The target was a polyketide cyclase/dehydrase from Pseudomonadota.

Target sequence: MTEVSTSIEISASADKVWAIIGGFDNLPQWLNLIRTSTLEDGGRVRRLEAVGGALIVERLLSFDEAERRFSYSHLEAPDPVTDYVSEMRVSPLDEGRCTVVWACRFTPVSVSEAEAIAHFDGIYSVGLHALKALVEG

Starting antibody Fv, with heavy (H:) and light (L:) chains each numbered sequentially: VH: QVQLVQSGAEVKKPGASVKVSCKASGYNFTKYLYHWVRQAPGQGLEWMGRIIPVFGITKYAPRLQDRVTMTRDTSTSTVYMELSSLRSEDTAVYYCARTDLWNIFLDFYWGQGTTVTVSS VL: DVVMTQSPLSLPVTLGQPASISCKSSQSHWFWLMAAGINWFQQRPGQSPRRLIYEVSKRDSGVPDRFSGSGSGTDFTLKISRVEAEDVGVYYCMQLYPYSSTFGQGTRLEIK

Co-folded model of the target and the binder:
Amino acid sequence: MTEVSTSIEISASADKVWAIIGGFDNLPQWLNLIRTSTLEDGGRVRRLEAVGGALIVERLLSFDEAERRFSYSHLEAPDPVTDYVSEMRVSPLDEGRCTVVWACRFTPVSVSEAEAIAHFDGIYSVGLHALKALVEG
Amino acid sequence: QVQLVQSGAEVKKPGASVKVSCKASGYNFTKYLYHWVRQAPGQGLEWMGRIIPVFGITKYAPRLQDRVTMTRDTSTSTVYMELSSLRSEDTAVYYCARTDLWNIFLDFYWGQGTTVTVSS
Amino acid sequence: DVVMTQSPLSLPVTLGQPASISCKSSQSHWFWLMAAGINWFQQRPGQSPRRLIYEVSKRDSGVPDRFSGSGSGTDFTLKISRVEAEDVGVYYCMQLYPYSSTFGQGTRLEIK
């Protein structure tokens, strides 16, 4: 089981950041690699259209408003991995700062572990830095 | 309007370093990321790496990562590429180019290029 | 890691005729982000490169509609429906990706 974890410190309250990323259908508002998001199955599934027309369908596994975290899995994705589970979490450092963690685990299929790590680490790093710029700017 | 203006031609000896600048104007410098690409005489384009200036975050091509450093100065809207331990095969035209930070596929704009000659 | 292989490397074309350039990735583009990063560039002698195509098949601003891109998986193609004199130059495919990017070796298009 391969793991990837990416984190960033943001100079904003945990609540301000959670207002942006805590909506399961809100990816296009802060991660520009995702063009559209549509909720299905009572809000437990998000259907994503990514740049280049790729389709990603994700199922919400857990959602904790009080702890500002949620986890999800793939129902359908072009990524060459199985058993993909991801989590986003926002943790306060103090009233004006927080840490955001975006992490996943998976088993690579027909690609090297290093290639799969680079793929998700790349997406997560770009996304978290874009989120920081959006919130702090 | 939108411009990427690079520093002038350089002549260097083997073992030296060169630092090429790329100054942006006509837009919000920090909304983009910047690539460096080189082209040896008669050869194709080689991607060297990129920098995200708002955070100073870099990624380098594996072949060059031991010798290349990319930096920026946000107050002057300028990115830099420094290549150390120069060899004759580093003789090339060095280009900077930008893409949109939020949609890395949408915009791709090139500087005019900087000729670096490495000779004894 | 990723190698982008173009063919042909030299392409003499009669004015007004179609041209086709192939680009193949050494690595499957099963990752949606990697496949979406396929770009095509034109470079005329003494000039900086100019992007023609992004996201496999989308024409960049100001690019004539005689240029088209297609492909999927590991195989991508740039087509020029009717070659004009101004199309002389070297054409590059590129895999553009935030953590690694790679150019093909180039295809020189000439009018014969």
């Amino acid at each position: 089981m391969t793991e990837v974890s990416t984190s960033i410190e943001i100079s904003a309250s945990a609540d301000k950041v959670w207002a942006i990323i805590g909506g399961f259908d809100n990816l296009p508002q802060w991660l520009n690699l995702i063009r559209t998001s549509t909720l299905e199955d009572g809000g437990r599934v998000r259907r994503l259209e990514a740049v280049g027309g790729a389709l990603i369908v994700e199922r919400l596994l857990s959602f904790d408003e009080a702890e500002r975290r949620f986890s999800y899995s793939h129902l359908e994705a072009p990524d060459p991995v199985t058993d993909y589970v991801s989590e986003m979490r926002v943790s306060p450092l103090d009233e004006g700062r927080c840490t955001v963690v975006w992490a996943c685990r998976f088993t690579p299929v027909s690609v090297s572990e290093a290639e799969a790590i680079a793929h998700f680490d790349g997406i997560y790093s770009v996304g978290l830095h874009a989120l920081k710029a959006l919130v702090e700017g | 309007q939108v411009q990427l203006v690079q520093s002038g031609a350089e002549v260097k000896k083997p073992g030296a370093s060169v630092k090429v600048s790329c100054k942006a104007s006509g837009y919000n410098f920090t909304k983009y990321l910047y690539h460096w690409v080189r082209q040896a005489p008669g050869q194709g384009l080689e991607w060297m790496g990129r920098i995200i200036p708002v955070f100073g975050i870099t990624k380098y091509a594996p072949r060059l990562q031991d010798r290349v450093t990319m930096t920026r100065d946000t107050s002057t809207s300028t990115v830099y590429m420094e290549l150390s331990s120069l060899r004759s095969e580093d003789t090339a035209v060095y280009y900077c180019a930008r893409t949109d930070l939020w949609n890395i596929f949408l915009d791709f704009y090139w500087g005019q290029g900087t000729t670096v000659t490495v000779s004894s | 890691d990723v190698v982008m292989t173009q063919s042909p490397l030299s392409l003499p074309v009669t004015l007004g005729q179609p041209a086709s350039i192939s680009c193949k990735s050494s690595q499957s583009h099963w990752f949606w982000l990697m496949a979406a990063g396929i770009n095509w560039f034109q470079q005329r002698p003494g000039q900086s490169p100019r992007r023609l195509i992004y996201e496999v098949s989308k024409r960049d601003s100001g690019v004539p509609d005689r240029f088209s891109g297609s492909g999927s998986g590991t195989d991508f193609t740039l087509k020029i429906s009717r070659v004009e004199a101004e199309d002389v130059g070297v054409y590059y495919c590129m895999q553009l990706y935030p953590y690694s990017s790679t150019f093909g070796q180039g295809t020189r298009l000439e009018i014969k």

All structures and binding changes described here were computed predictions, not measurements.

## Design 1: L:L33S

Under L:L33S, the predicted interface became weaker than that of the starting antibody, which remained the reference. L:Leu33, in CDR-L1, had rested against target Leu33 and Ile123. The variant could not be placed reliably, but a small, polar serine probably covered these hydrophobic residues poorly.

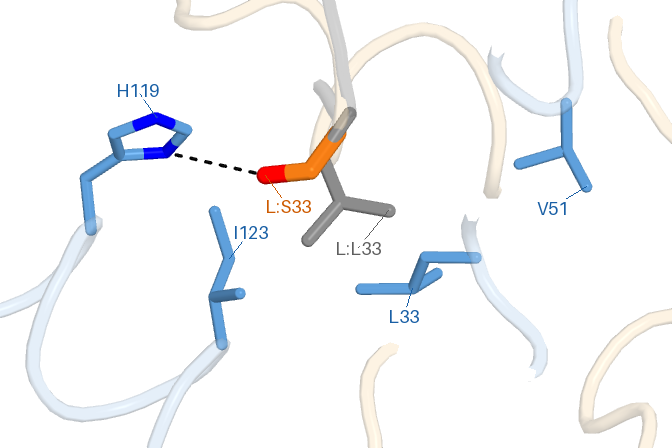
L:L33S near target Leu33 and Ile123, with the old side chain gray, the new one orange and target residues blue. The close-ups each come from a single predicted structure, whose polar contacts are dashed; some don't hold up in repeat predictions, and the text doesn't count them.

## Design 2: H:N103Q and L:Y99D

H:N103Q with L:Y99D was likely neutral for binding, and the reference stood. In CDR-H3, H:Asn103 had only grazed target Asn32, Arg35 and Val51, while the longer glutamine settled against Asn32. Neither tyrosine nor aspartate at L:99 made a lasting contact, so little seemed to be at stake there.

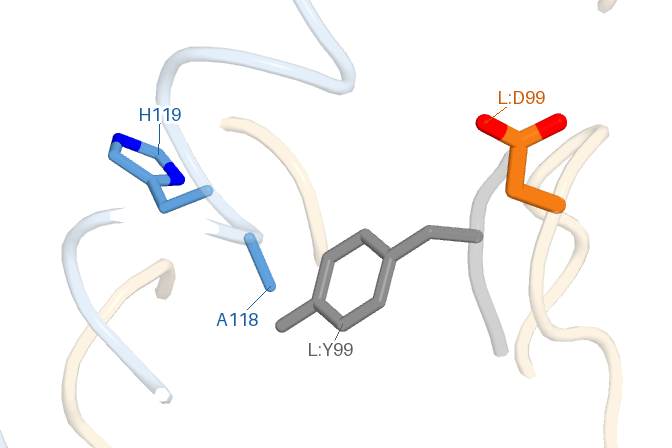
L:Y99D with target Ala118 and His119.

## Design 3: L:F31L and L:Y97D

With L:F31L and L:Y97D swapped in, the antibody ended up a weaker predicted binder and was set aside. L:Phe31 had covered target Pro80, Val111, Glu115, Ala116 and His119, while L:Tyr97 in CDR-L3 had hydrogen-bonded to the His119 backbone. No dependable pose emerged, and the effects of removing each ring could not be separated.

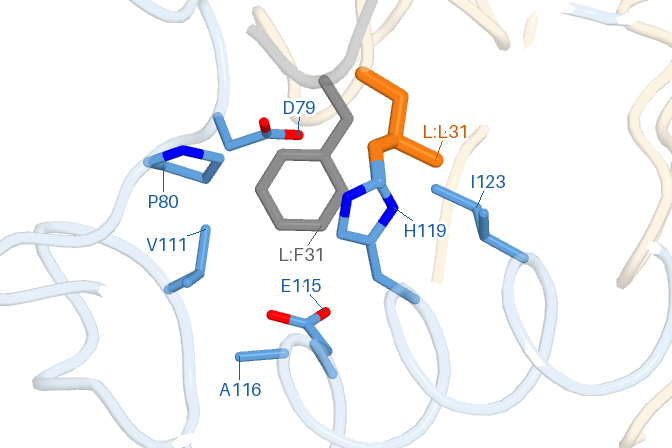
L:F31L with target Pro80, Val111, Glu115, Ala116 and His119.

## Design 4: H:L106G

On evaluation, H:L106G was predicted to bind about as strongly as the reference, which was kept. Neither leucine nor glycine at this CDR-H3 position touched the target consistently, which may explain why the side chain was dispensable.

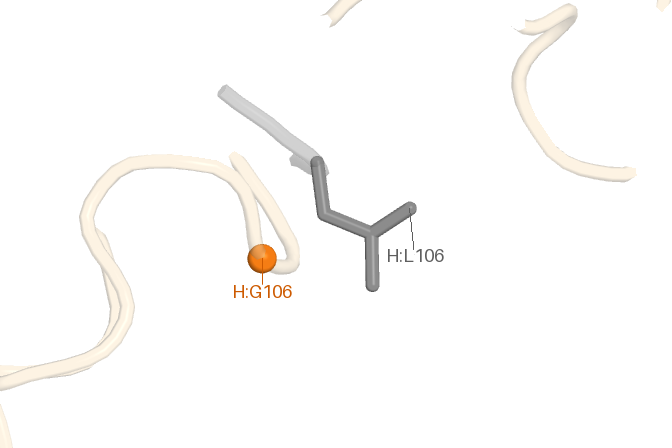
H:L106G, with no target residue near enough to draw.

## Design 5: H:W102S and L:W32Y

There was reason to expect weaker binding from H:W102S with L:W32Y, and neither was retained. H:Trp102 had contacted target Asn32, Ala130 and Ala133, its backbone hydrogen-bonding to Asn32. L:Trp32 had occupied a hydrophobic patch including target Ala50, Ile56, Pro78 and Ile123, and hydrogen-bonded to Asp79. Lost packing was a plausible cause, but the new pose was uncertain and neither substitution was isolated.

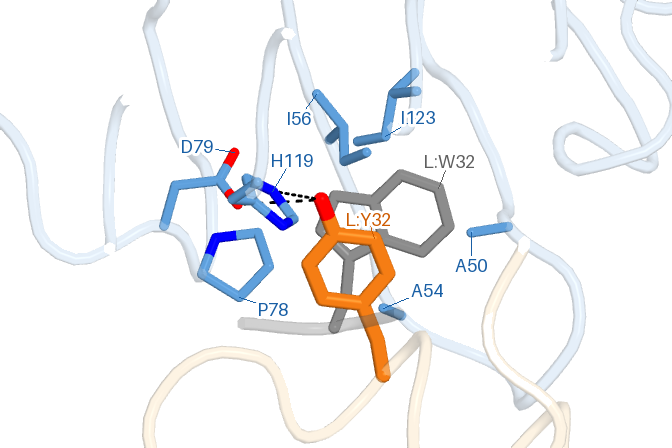
L:W32Y with target Ile56, Pro78, Asp79 and Ile123.

## Design 6: H:F105M

H:F105M registered as a predicted regression from the reference and was dropped. H:Phe105 in CDR-H3 had leaned on target Leu33 and Val51. Although the variant's placement was unresolved, the result suggested that flexible methionine, despite being hydrophobic, could not stand in for a flat, rigid ring.

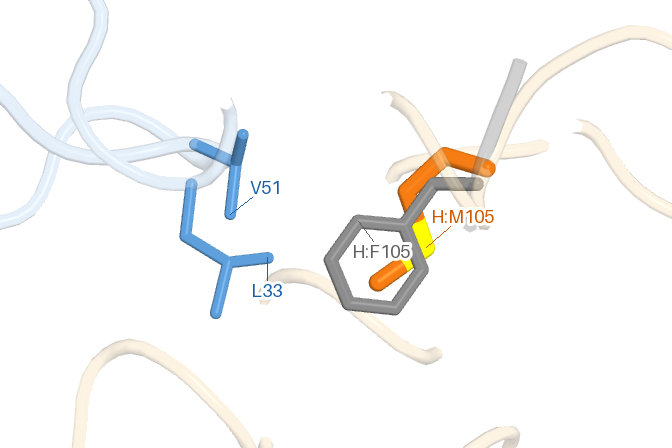
H:F105M laid onto the earlier design's pose, with target Leu33 and Val51.

## Design 7: H:W102M and L:W32I

Under H:W102M and L:W32I, the modelled interface became weaker, leaving the reference unchanged. The pair removed the rings facing target Asn32 and Ala130 on one side and the Ile56 patch on the other. Keeping both positions hydrophobic was apparently not enough, though without a trustworthy pose the loss could not be traced further.

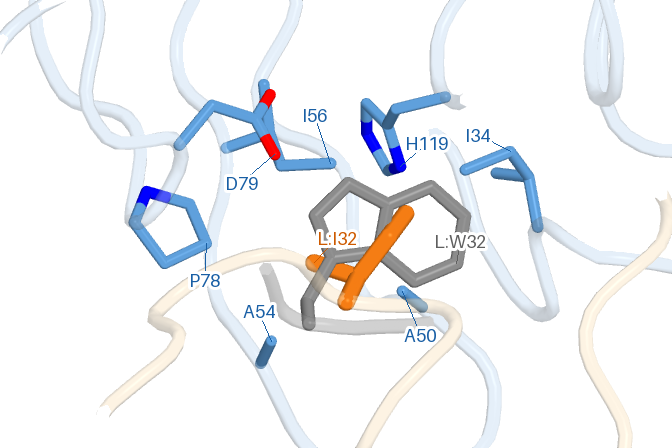
L:W32I with target Ile34, Ala50, Ile56 and Pro78.

## Design 8: L:W32F

L:W32F was likely highly beneficial for binding, and this design became the reference. Phenylalanine kept target Ala50, Ile56, Pro78 and Ile123, added His119 and gave up Leu33, Val51 and Ala54. Its backbone hydrogen-bonded to Asp79.

The pose also shifted: H:Trp102 lost its hydrogen bond to target Asn32 but reached Leu33 and Val126. The smaller ring may have helped by letting the whole antibody reseat.

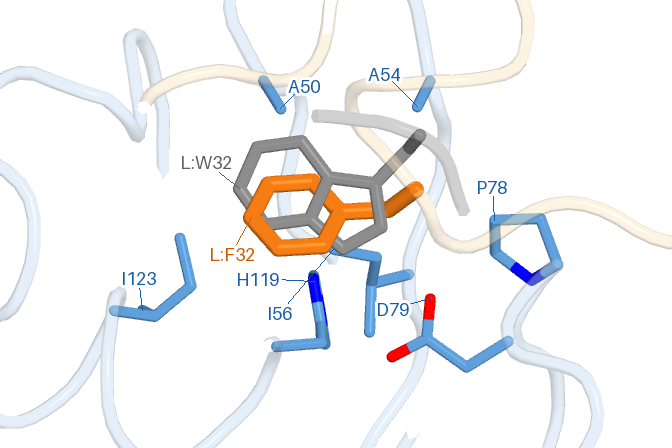
L:W32F with target Ala50, Ile56, Pro78, Asp79 and His119.

## Design 9: H:W102T and L:F31Y

Swapping in H:W102T and L:F31Y gave a far weaker predicted binder, which was discarded. Threonine probably could not span target Asn32, Leu33, Val126 and Ala130 as H:Trp102 had. Tyrosine added a hydroxyl to a ring surrounded by target residues including Pro80, Val111 and Phe120. Either could have mattered, and the complex was too uncertain to tell.

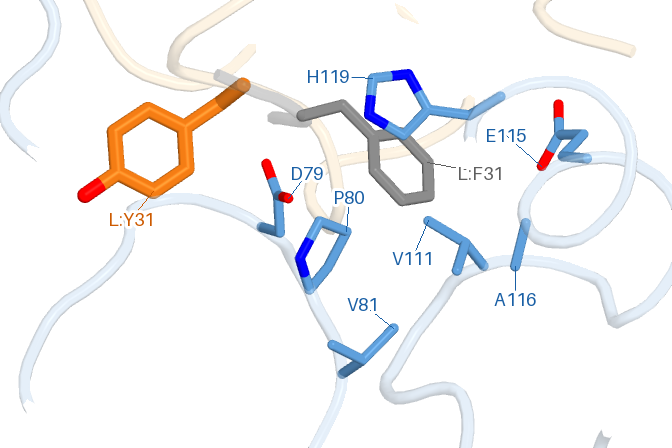
L:F31Y laid onto the earlier design's pose, with target Pro80, Val111 and His119.

## Design 10: H:W102S

Evaluated alone, H:W102S was predicted to bind far more weakly than the reference and was not kept. No reliable pose was found. In this background, the antibody apparently depended on tryptophan's broad contact with target Asn32, Leu33, Val126 and Ala130.

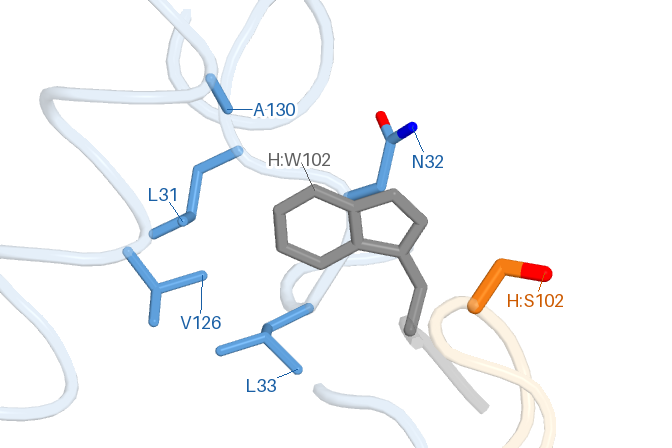
H:W102S laid onto the earlier design's pose, with target Asn32, Leu33, Val126 and Ala130.

## Design 11: H:F55S and L:F32W

There was reason to expect stronger binding from H:F55S with L:F32W, and both entered the reference. In CDR-H2, H:Ser55 hydrogen-bonded to target His129, where phenylalanine had lain against His129 and Ala130. The restored L:Trp32 regained its wider hydrophobic patch and hydrogen-bonded to target Asp79 and His119.

The pose moved again, bringing H:Ile52 and H:Leu101 onto target His129 and H:Val54 onto Lys132, while H:Trp102 left Leu33 and Val126. Less bulk at H:55 may have let its neighbours approach this helix, but neither substitution could be credited alone.

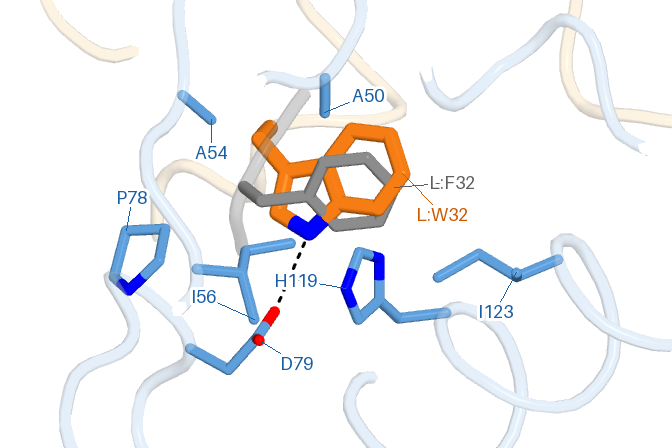
L:F32W with target Ala54, Ile56, Asp79 and His119.

## Design 12: L:H29F

L:H29F registered essentially no change in predicted binding, so the reference stayed. L:His29 had touched target Pro80 and Val111, whereas phenylalanine found no steady partner. New hydrogen bonds from H:Trp102 and H:Asn103 to the target's Asn32 backbone may have offset the loss.

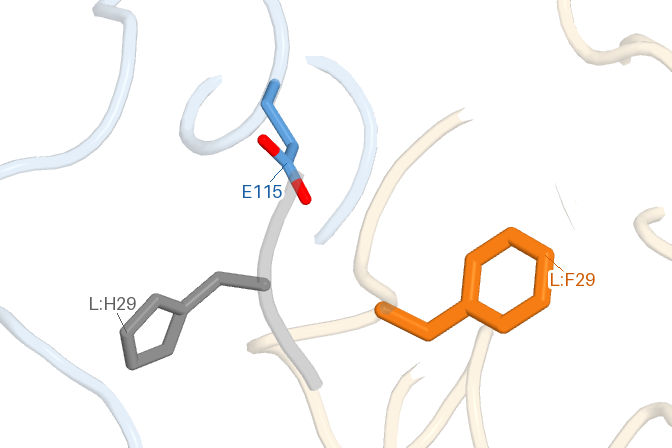
L:H29F near target Glu115, with the old binder laid onto the new pose.

## Design 13: L:F31L

Under L:F31L, the computed interface became neither stronger nor weaker, and phenylalanine was retained. Leucine lost the ring's contacts around target Pro80, Val111 and His119. Its neighbours appeared to compensate, with L:Trp30 reaching target Asp79 and Pro80 and L:His29 hydrogen-bonding to the Ser110 backbone. This cast suspicion on L:Y97D in design 3, although the background differed.

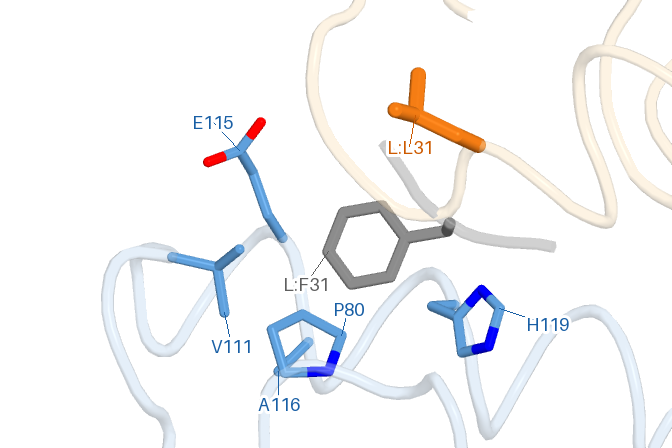
L:F31L with target Pro80, Val111 and His119.

## Design 14: H:W102S

H:W102S was likely beneficial for binding relative to the current reference, and it was carried forward. Tryptophan had by now been lying against target Gln29, Trp30 and Asn32. Serine hydrogen-bonded to the backbone of Trp30 and Asn32, and its own backbone paired with that of target Asn32 and Leu33.

The contrast with design 10 probably reflected the pose. Once tryptophan had left target Leu33 and Val126, a small polar residue able to approach the backbone seemed to offer more than a large ring.

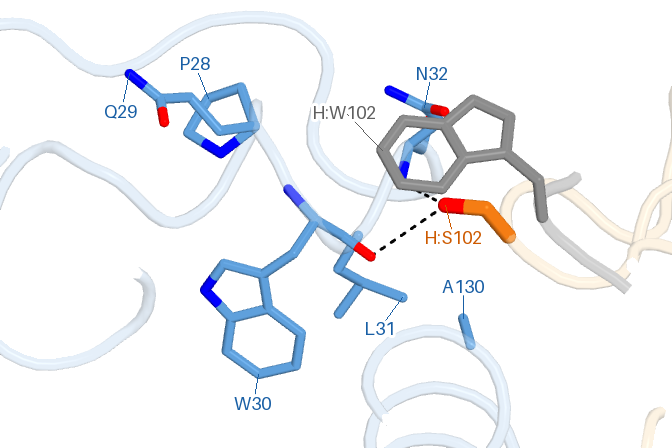
H:W102S with target Gln29, Trp30, Leu31 and Asn32.

## Design 15: H:N103Q and L:F31Y

With H:N103Q and L:F31Y in place, the antibody ended up a much weaker predicted binder, and the reference held. Glutamine only brushed target Asn32, and neighbouring H:Ser102 lost hydrogen bonds to the target backbone. L:Tyr31 merely skimmed target Pro78, abandoning the surface around Pro80, Val81 and Val111. A longer amide or an added hydroxyl could each have disturbed a close fit, but their shares were unknown.

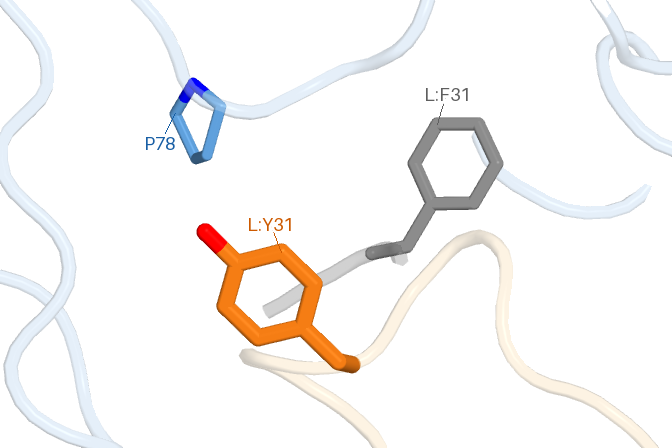
L:F31Y near target Pro78, with the old binder laid onto the new pose.

## Design 16: L:W30K and L:Y99H

Evaluated together, L:W30K and L:Y99H gave stronger predicted binding and a new reference. L:Trp30 had contacted target Pro80 and Val111. Lysine, with its hydrocarbon stem and polar tip, kept Val111 and hydrogen-bonded to the Ser110 backbone. L:His99 lost tyrosine's contact with target Ala118. The new hydrogen bond was a possible explanation, but neither substitution was tested alone.

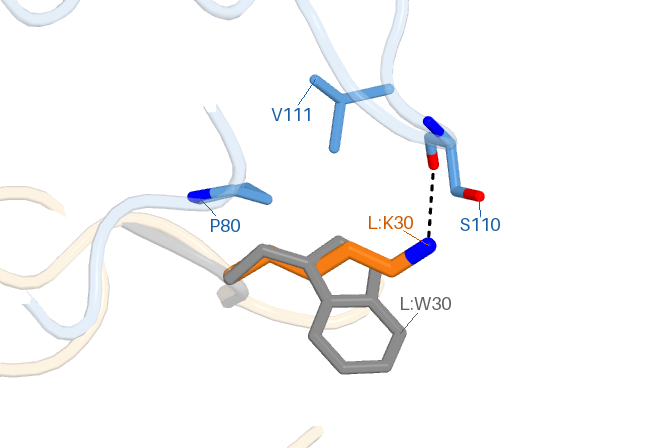
L:W30K with target Pro80, Ser110 and Val111.

## What the predictions favored

Design 16 was the best overall, with a confidently modelled interface and far better predicted binding than the start. It carried H:F55S, H:W102S, L:W30K and L:Y99H, with L:32 back at tryptophan.

Final sequence: VH: QVQLVQSGAEVKKPGASVKVSCKASGYNFTKYLYHWVRQAPGQGLEWMGRIIPVSGITKYAPRLQDRVTMTRDTSTSTVYMELSSLRSEDTAVYYCARTDLSNIFLDFYWGQGTTVTVSS VL: DVVMTQSPLSLPVTLGQPASISCKSSQSHKFWLMAAGINWFQQRPGQSPRRLIYEVSKRDSGVPDRFSGSGSGTDFTLKISRVEAEDVGVYYCMQLYPHSSTFGQGTRLEIK

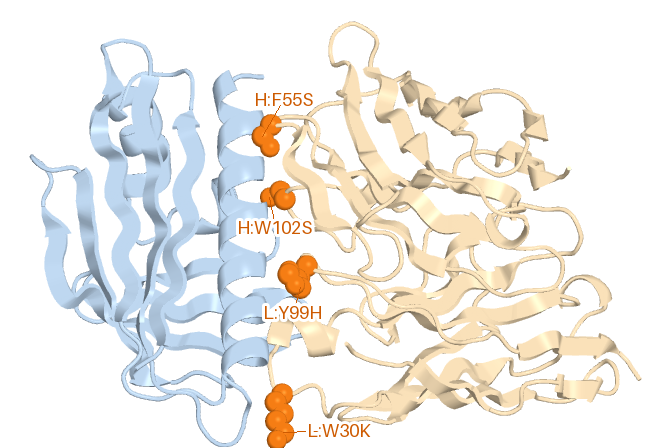
The whole final complex, with the target pale blue, the binder pale orange and side chains that differ from the start as orange spheres.

The predictions favored a hydrophobic centre: tryptophan or phenylalanine at L:32 against target Ile56, Pro78 and Ile123, with L:Leu33 and H:Phe105 covering target Leu33. L:Phe31 spread over the Pro80 and Val111 surface, although leucine was tolerated in one background. L:Tyr97 kept its hydrogen bond to the target's His119 backbone.

Around that centre, they favored hydrogen-bonding side chains: H:Ser102 at the target's Trp30 to Leu33 backbone and, each as part of a pair, H:Ser55 at target His129 and L:Lys30 at target Ser110. Serine suited H:102 only after the pose had shifted in design 11, and tryptophan was preferred before then.

The predictions argued against serine at L:33 and methionine at H:105. They less directly disfavored tyrosine at L:31, aspartate at L:97 and tyrosine or isoleucine at L:32, which appeared only in paired substitutions.